Biochemist: What are we starting from?

The target, a LytTR family transcriptional regulator from Spirosoma: MTSASAPNAIKLPSISDPVAIDFITYLEGYGNYTRVYQQAKSTPLVISQTLKWFEDQLPAFIRTHKSMMVNPSYVATISQGDDARTIRLKLVDGSWISVSRRRADLVRGKLTTLRR

The binder, an antibody Fv: VH: EVQLQQSGVELVRAGSSVKMSCKASGYTITDGAMNWVKQRPGQGLEWIGYNKPKIGLITYNEKFKGKTTLTVDKSSNTAYMQLRSLTSEDSAVYFCARGAQLTLLYSFGYWGQGTTLTVSS VL: DIQMTQIPSSLSASLGDRVSISCRASQDIFNDLNWYQQKPDGTIKLLIYFANELHSGVPSRFSGSGSGTDYSLTISNLEQEDIATYFCQQGEEDPLTFGGGTKLEIK

In silico complex, binder last:
Amino acid sequence: MTSASAPNAIKLPSISDPVAIDFITYLEGYGNYTRVYQQAKSTPLVISQTLKWFEDQLPAFIRTHKSMMVNPSYVATISQGDDARTIRLKLVDGSWISVSRRRADLVRGKLTTLRR
Amino acid sequence: EVQLQQSGVELVRAGSSVKMSCKASGYTITDGAMNWVKQRPGQGLEWIGYNKPKIGLITYNEKFKGKTTLTVDKSSNTAYMQLRSLTSEDSAVYFCARGAQLTLLYSFGYWGQGTTLTVSS
Amino acid sequence: DIQMTQIPSSLSASLGDRVSISCRASQDIFNDLNWYQQKPDGTIKLLIYFANELHSGVPSRFSGSGSGTDYSLTISNLEQEDIATYFCQQGEEDPLTFGGGTKLEIK
Repeated sequence: MTSASAPNAIKLPSISDPVAIDFITYLEGYGNYTRVYQQAKSTPLVISQTLKWFEDQLPAFIRTHKSMMVNPSYVATISQGDDARTIRLKLVDGSWISVSRRRADLVRGKLTTLRR
Repeated sequence: EVQLQQSGVELVRAGSSVKMSCKASGYTITDGAMNWVKQRPGQGLEWIGYNKPKIGLITYNEKFKGKTTLTVDKSSNTAYMQLRSLTSEDSAVYFCARGAQLTLLYSFGYWGQGTTLTVSS
Repeated sequence: DIQMTQIPSSLSASLGDRVSISCRASQDIFNDLNWYQQKPDGTIKLLIYFANELHSGVPSRFSGSGSGTDYSLTISNLEQEDIATYFCQQGEEDPLTFGGGTKLEIK
């Protein structure tokens, strides 16, 4: 049971109803604003909070880039380019999520099981 | 320990329907995606589709659209696949499978033992 | 649809041998290639994911290599328990597709 609403939900500035976390697909930072994309919605919410603020609020999400954060529930696969640090994520809806080179190993590790 | 236990052998008549089960243990079934795979003798493996309940997504291989229905029962931690309008082409072993990690949809780390379906005329 | 061509369809080798199985995709699959082992009793296990990543609990005598459209599974130092059929599978796009399989026998 959640204190705000059920199931998992997040209260966002200037948005009257809590937003269901499970239906947030990815987030995109732009200056002091963050675009919040949701399943089956064509227009993102534009929230006056940084991506860092969202990272602190959404610990299950994966920060892939200085300007991108993804809900791992919507990742369909990892696509690798010329080397192991050139990766992108494909979402279940066909969208691509950028992964910075410095984050590539961490992102792969969070999405896969690796033996040491 | 994650385990997938499938229902037993099915012998059914052509034209009928069958519903087979895949009971999960060691994880909550709604946290992952349950895939289904068909294996006919001599024809290898065919992916049927998956159900990912957490995000309300069910995806079918186009070949199996209309033939199959994928469902999940949270209370019993069990996934189901129903096949309708059965023909001899549906005789096969059917597997359920889950990703190696809950977020890794297409690399199947856990497999059920398979359910053998025989369709008689 | 991405077609997966697996060669050879069957293979006979001796204990201790090193063997390789080839898997070719009809288009680039960006290392999104899995290898599975199906034992004679029908049980299936994941061996390799993302072309070259060894799944937990899989012996190190199994290895994967390749990129683009061309991939290989190599089994070093064959053991009796390696008698199985091996399948590759691409995970890059729907519908997911499998190779035709390679039946490995020990002579």

Structural biologist: All structures and effects on binding here are computed, not measured. H: and L: mark the heavy and light chains, each numbered sequentially; residues without a prefix are the target's.

CDR-H2 lies against D22, Q39, S73, Y74 and V92. CDR-H3 reaches the strand residue A76, along with T112 and T113. The light chain meets the same strand from T77 to Q80, and also K90 and T112.

Biochemist: What does L:H55W do?

Structural biologist: L:H55, in CDR-L2, has no stable contact with the target. The mutation is predicted to be neutral. Tryptophan reaches L114, but this peripheral contact apparently adds little, so the parent sequence stays.

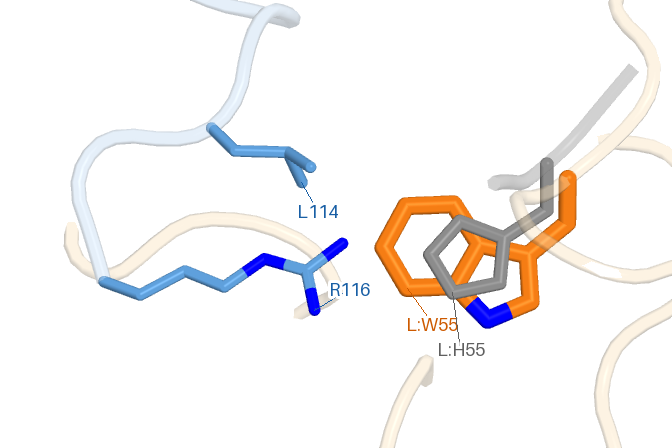
L:H55W near L114 and R116, with the old side chain gray, the new one orange and target residues blue. Dashes in these pictures mark polar contacts in a single prediction; the discussion ignores those that don't recur across predictions.

Biochemist: And L:F30D?

Structural biologist: L:F30, in CDR-L1, rests on S79 and shares a backbone hydrogen bond with Q80. Aspartate is predicted to be strongly deleterious, leaving no reliable binding pose. It could in principle make the same backbone bond, so the ring's packing probably helps hold this loop against the strand.

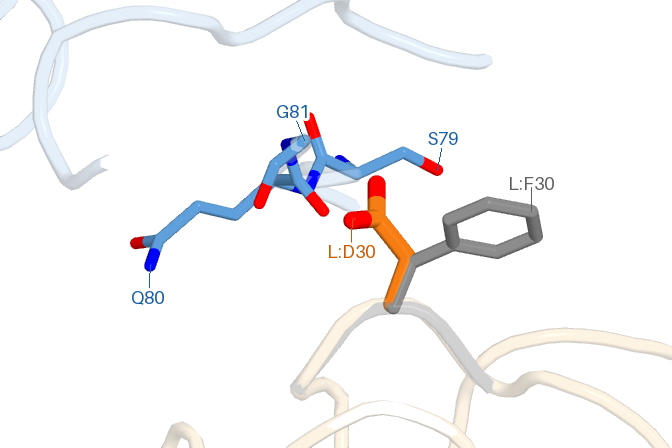
L:F30D placed on the parent's pose, with S79, Q80 and G81.

Biochemist: What about H:Q101G?

Structural biologist: H:Q101, in CDR-H3, lies against T112 and T113. This mutant is predicted to be deleterious. Glycine only grazes L114. H:T103 gains contacts with V75 and L111, but the hydrogen bonds from L:F30 to Q80 and L:E92 to S79 disappear. Removing the side chain may loosen the loop and shift the whole Fv.

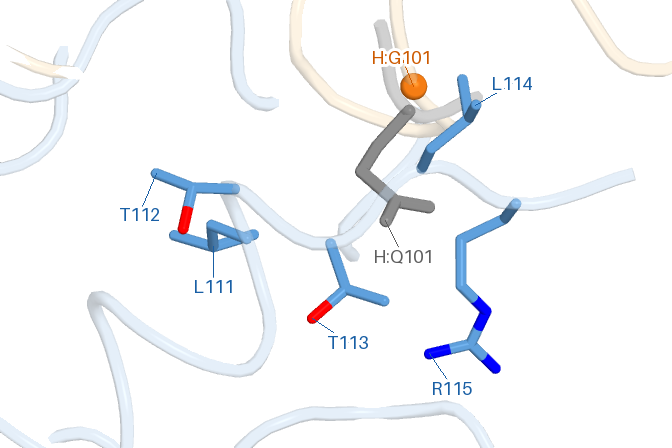
H:Q101G with the target stretch from L111 to R115.

Biochemist: How does H:K52T fare?

Structural biologist: H:K52, in CDR-H2, leans on the helix residue S73. The predicted effect is strongly deleterious, and the complex has no dependable arrangement. Threonine is short and branched, and may simply fail to reach S73.

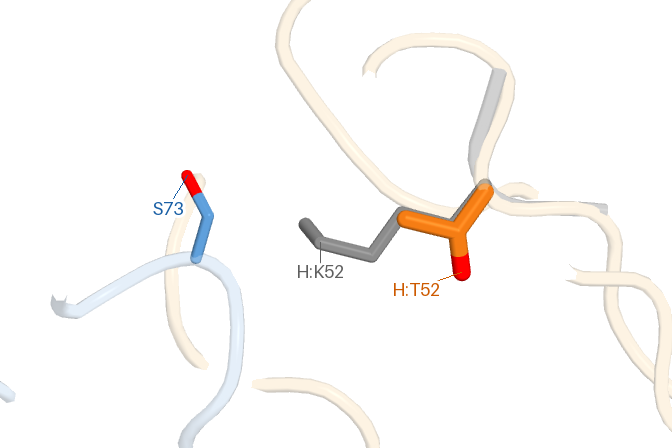
H:K52T placed on the parent's pose, beside S73.

Biochemist: What happens with H:A100Y?

Structural biologist: H:A100, in CDR-H3, makes no lasting target contact. Tyrosine is predicted to be highly deleterious, and the docking becomes uncertain. No lost contact explains that, though a large ring might crowd the base of the loop.

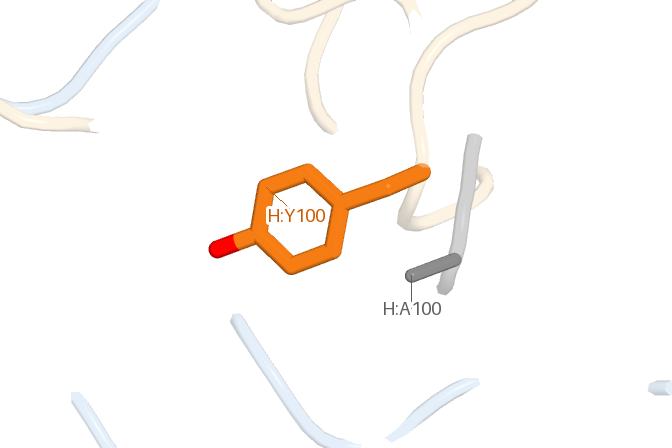
H:A100Y, with no target residue close enough to draw.

Biochemist: And L:Y49F?

Structural biologist: L:Y49 is a framework residue that just brushes T112. Removing its hydroxyl is predicted to be strongly deleterious, with no trustworthy pose remaining. So faint a contact does not account for the result; the hydroxyl might support the neighbouring loops.

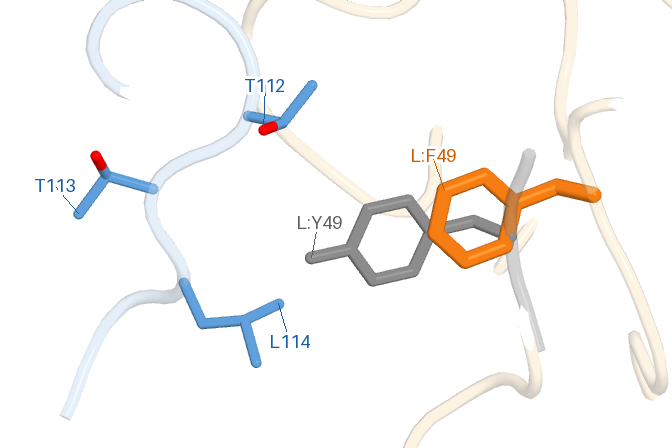
L:Y49F near T112, T113 and L114.

Biochemist: What does H:I55Y do?

Structural biologist: H:I55, in CDR-H2, sits against Y74 while its backbone hydrogen-bonds to Q39. The prediction is strongly deleterious: the Fv no longer docks convincingly. A tyrosine ring is probably too large for the space beside Y74.

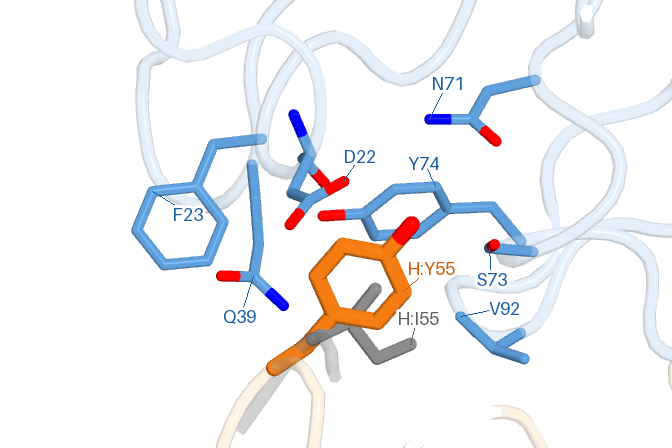
H:I55Y placed on the parent's pose, with nearby residues including Q39, Y74 and V92.

Biochemist: How about L:E53N?

Structural biologist: L:E53, in CDR-L2, has no regular partner on the target. Asparagine is predicted to be highly deleterious, and no pose is well supported. The contacts offer no explanation, although the negative charge could matter at a distance, given the target's arginine-rich tail.

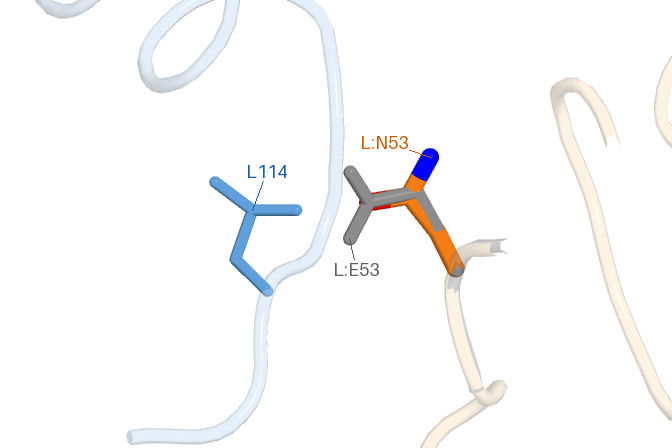
L:E53N placed on the parent's pose, near L114.

Biochemist: And L:E93L?

Structural biologist: L:E93, in CDR-L3, makes only glancing contact with K90. This mutant is predicted to be strongly deleterious, without a reliable pose. An acid near that lysine may be more useful than the slight contact suggests, and leucine cannot supply the attraction.

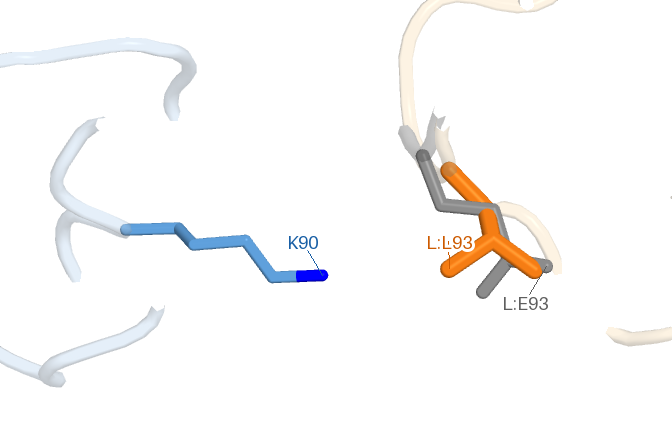
L:E93L placed on the parent's pose, beside K90.

Biochemist: What comes of H:S107N?

Structural biologist: H:S107, in CDR-H3, has no stable target contact. The mutation is predicted to be strongly beneficial and enters the parent sequence. Asparagine has no such contact either, but H:L105 now forms a backbone-to-backbone hydrogen bond with A76. I infer that it helps shape the loop to pair with the target strand.

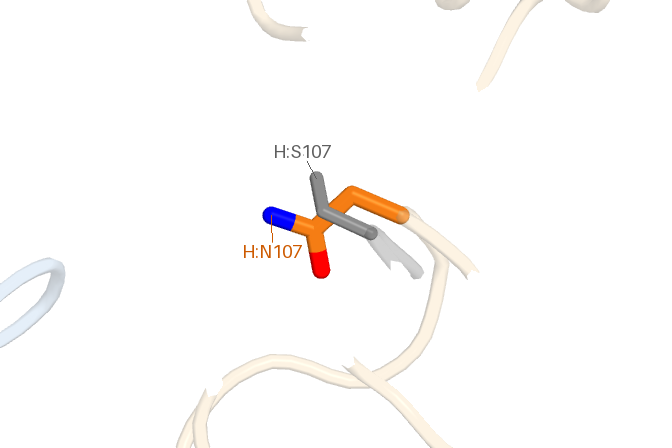
H:S107N, with no target residue close enough to draw.

Biochemist: What about H:Y27E + H:I55T + H:Q101N + L:E93Y?

Structural biologist: In the parent sequence, H:Y27 of CDR-H1 grazes R116, and L:E93 grazes K90. H:I55 contacts Q39 and Y74, while H:Q101 rests on T112 and hydrogen-bonds to its backbone. Together, the mutations are predicted to be strongly deleterious, so none is kept.

H:E27 gains a salt bridge with R115, H:T55 keeps both contacts, and L:Y93 still skims K90. The shorter H:N101 touches T112 without the hydrogen bond, and L:E92 loses its salt bridge with K90. Those losses may outweigh the gain, but no single mutation can be blamed.

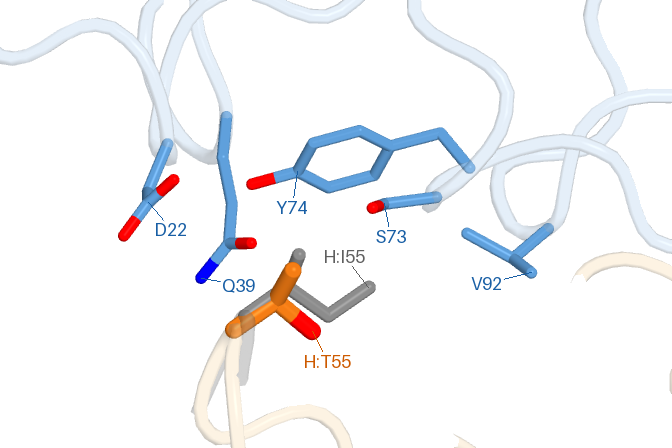
H:I55T, one of the four mutations, with nearby residues including Q39, Y74 and V92.

Biochemist: What does H:G56R do?

Structural biologist: H:G56, in CDR-H2, makes no lasting target contact. Arginine is predicted to be beneficial and joins the parent sequence. It lies against F23, and H:K52 gains a hydrogen bond to the S73 backbone. Arginine's long chain and flat, charged tip suit an aromatic ring, which plausibly steadies this edge of the interface.

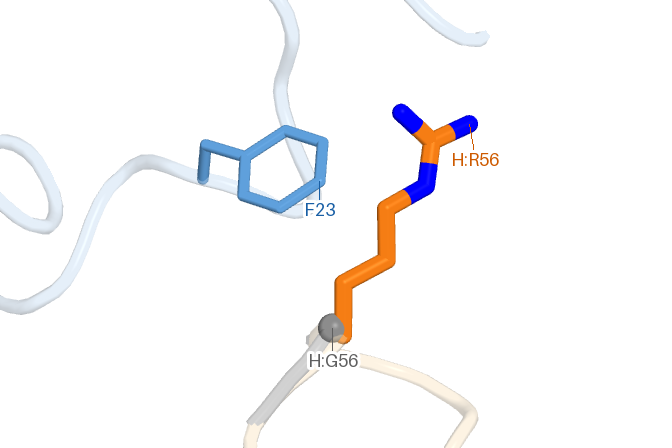
H:G56R beside F23.

Biochemist: And H:G26W?

Structural biologist: H:G26, in CDR-H1, has no regular target partner. The predicted effect is neutral, and glycine stays. Tryptophan merely brushes R116, the target's terminal residue, probably burying too little surface to matter.

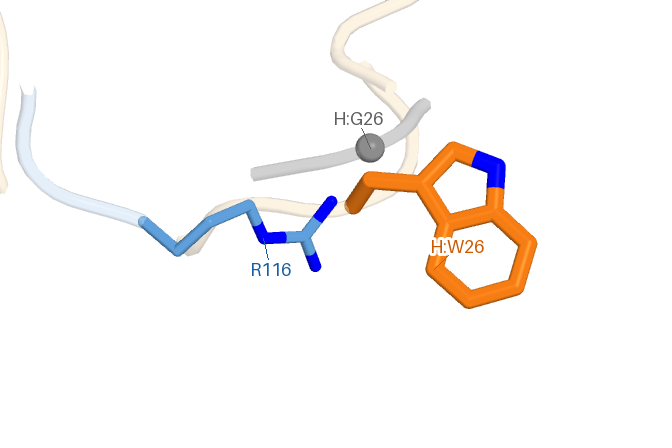
H:G26W near R116.

Biochemist: How does H:L57I fare?

Structural biologist: H:L57, in CDR-H2, rests on V92. The swap is predicted to be neutral, so the parent sequence keeps leucine. Isoleucine touches both V92 and Q39, and H:I55 picks up S73. Either hydrophobic side chain seems to cover the valine adequately.

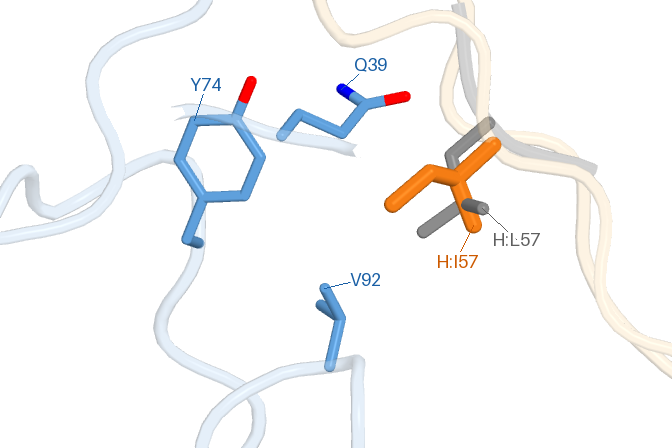
H:L57I with Q39, Y74 and V92.

Biochemist: And H:L57D?

Structural biologist: This replaces the same leucine against V92, and is predicted to be strongly deleterious. Aspartate hardly reaches the valine, and H:L104 loses contact with I78. Taken with the isoleucine mutant, this suggests the position needs nonpolar bulk, which a short, charged side chain cannot provide.

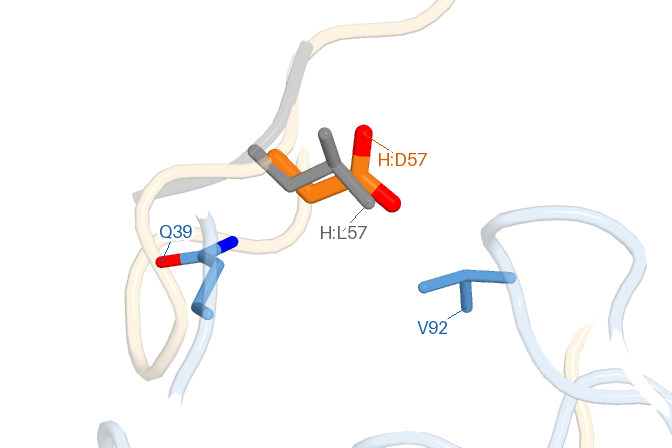
H:L57D with Q39 and V92.

Biochemist: What happens with H:K52Y + H:L102E + H:T103F + L:E92S?

Structural biologist: H:K52 touches S73 and hydrogen-bonds to its backbone. In CDR-H3, H:L102 lies against R115 and H:T103 against P72. L:E92, in CDR-L3, hydrogen-bonds to S79 and holds K90 through both a salt bridge and its own backbone. The combination is predicted to be beneficial, and all four enter the parent sequence.

H:Y52 keeps both interactions with S73, so reach may matter more there than charge. H:E102 uses its backbone to bond with R115 and the T113 backbone. H:F103 spans P72 and L111, a nonpolar patch suited to a ring. L:S92 retains only the backbone bond to K90. Elsewhere, H:K54 gains a hydrogen bond to S73, and H:R98 comes against R115 despite their like charges. The credit cannot be divided among the four.

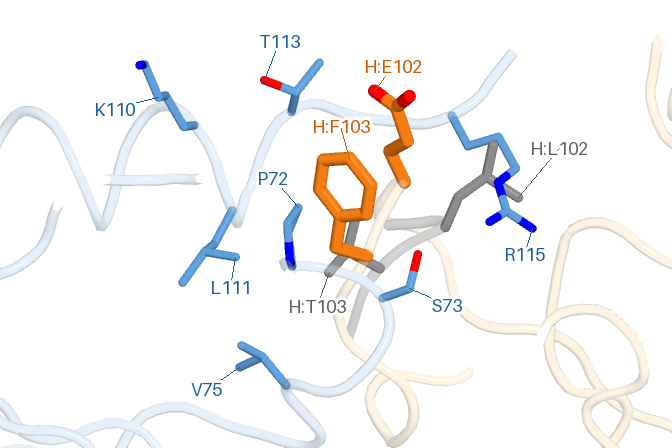
H:T103F and H:L102E, with nearby residues including P72, L111, T113 and R115.

Biochemist: What about H:L104V?

Structural biologist: H:L104, in CDR-H3, nestles against T77, I78 and L111. Valine is predicted to be strongly deleterious. It only grazes L111, and the hydrogen bonds around the site rearrange: H:Q101 gains one to the T113 backbone, H:Y52 switches from the S73 backbone to its side chain, and H:K54 loses its bond to S73. Valine is probably too short to fill the space between strand and helix.

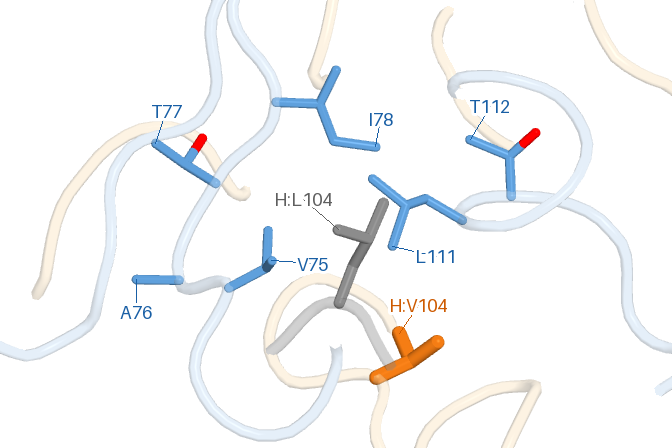
H:L104V with nearby residues including T77, I78 and L111.

Biochemist: Which design is best overall?

Structural biologist: It carries H:K52Y + H:G56R + H:L102E + H:T103F + H:S107N + L:E92S. Its modelled interface is confident, and its predicted binding is far better than the starting design's.

The final sequence: VH: EVQLQQSGVELVRAGSSVKMSCKASGYTITDGAMNWVKQRPGQGLEWIGYNYPKIRLITYNEKFKGKTTLTVDKSSNTAYMQLRSLTSEDSAVYFCARGAQEFLLYNFGYWGQGTTLTVSS VL: DIQMTQIPSSLSASLGDRVSISCRASQDIFNDLNWYQQKPDGTIKLLIYFANELHSGVPSRFSGSGSGTDYSLTISNLEQEDIATYFCQQGSEDPLTFGGGTKLEIK

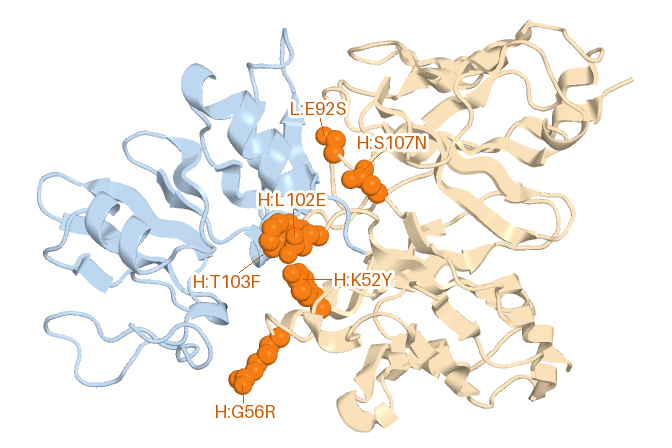
The whole final complex, with the target pale blue, the binder pale orange and side chains that differ from the start as orange spheres.

Biochemist: So what does this target want from a binder?

Structural biologist: The predictions favor a CDR-H3 that covers P72, I78 and L111 with sizeable hydrophobic side chains, here H:F103 and H:L104, while its backbone bonds to A76, T113 and R115. H:N107 appears to support that shape, and H:Q101 supplies a side chain against T112.

In CDR-H2, they favor a long hydrogen-bonding residue at H:52 for S73, a compact one at H:55 beside Y74, arginine at H:56 against F23, and leucine or isoleucine at H:57 on V92. The light chain holds the strand with the aromatic L:F30 at S79 and Q80, helped by L:D32 at T77 and L:F50 at I78.

They disfavor shortening the side chains that carry these contacts, putting acids at H:57 or L:30, and placing tyrosine at H:55 or H:100. L:Y49, L:E53 and L:E93 are best retained despite their sparse contacts, and adding tryptophan beside the target's tail brings no predicted gain.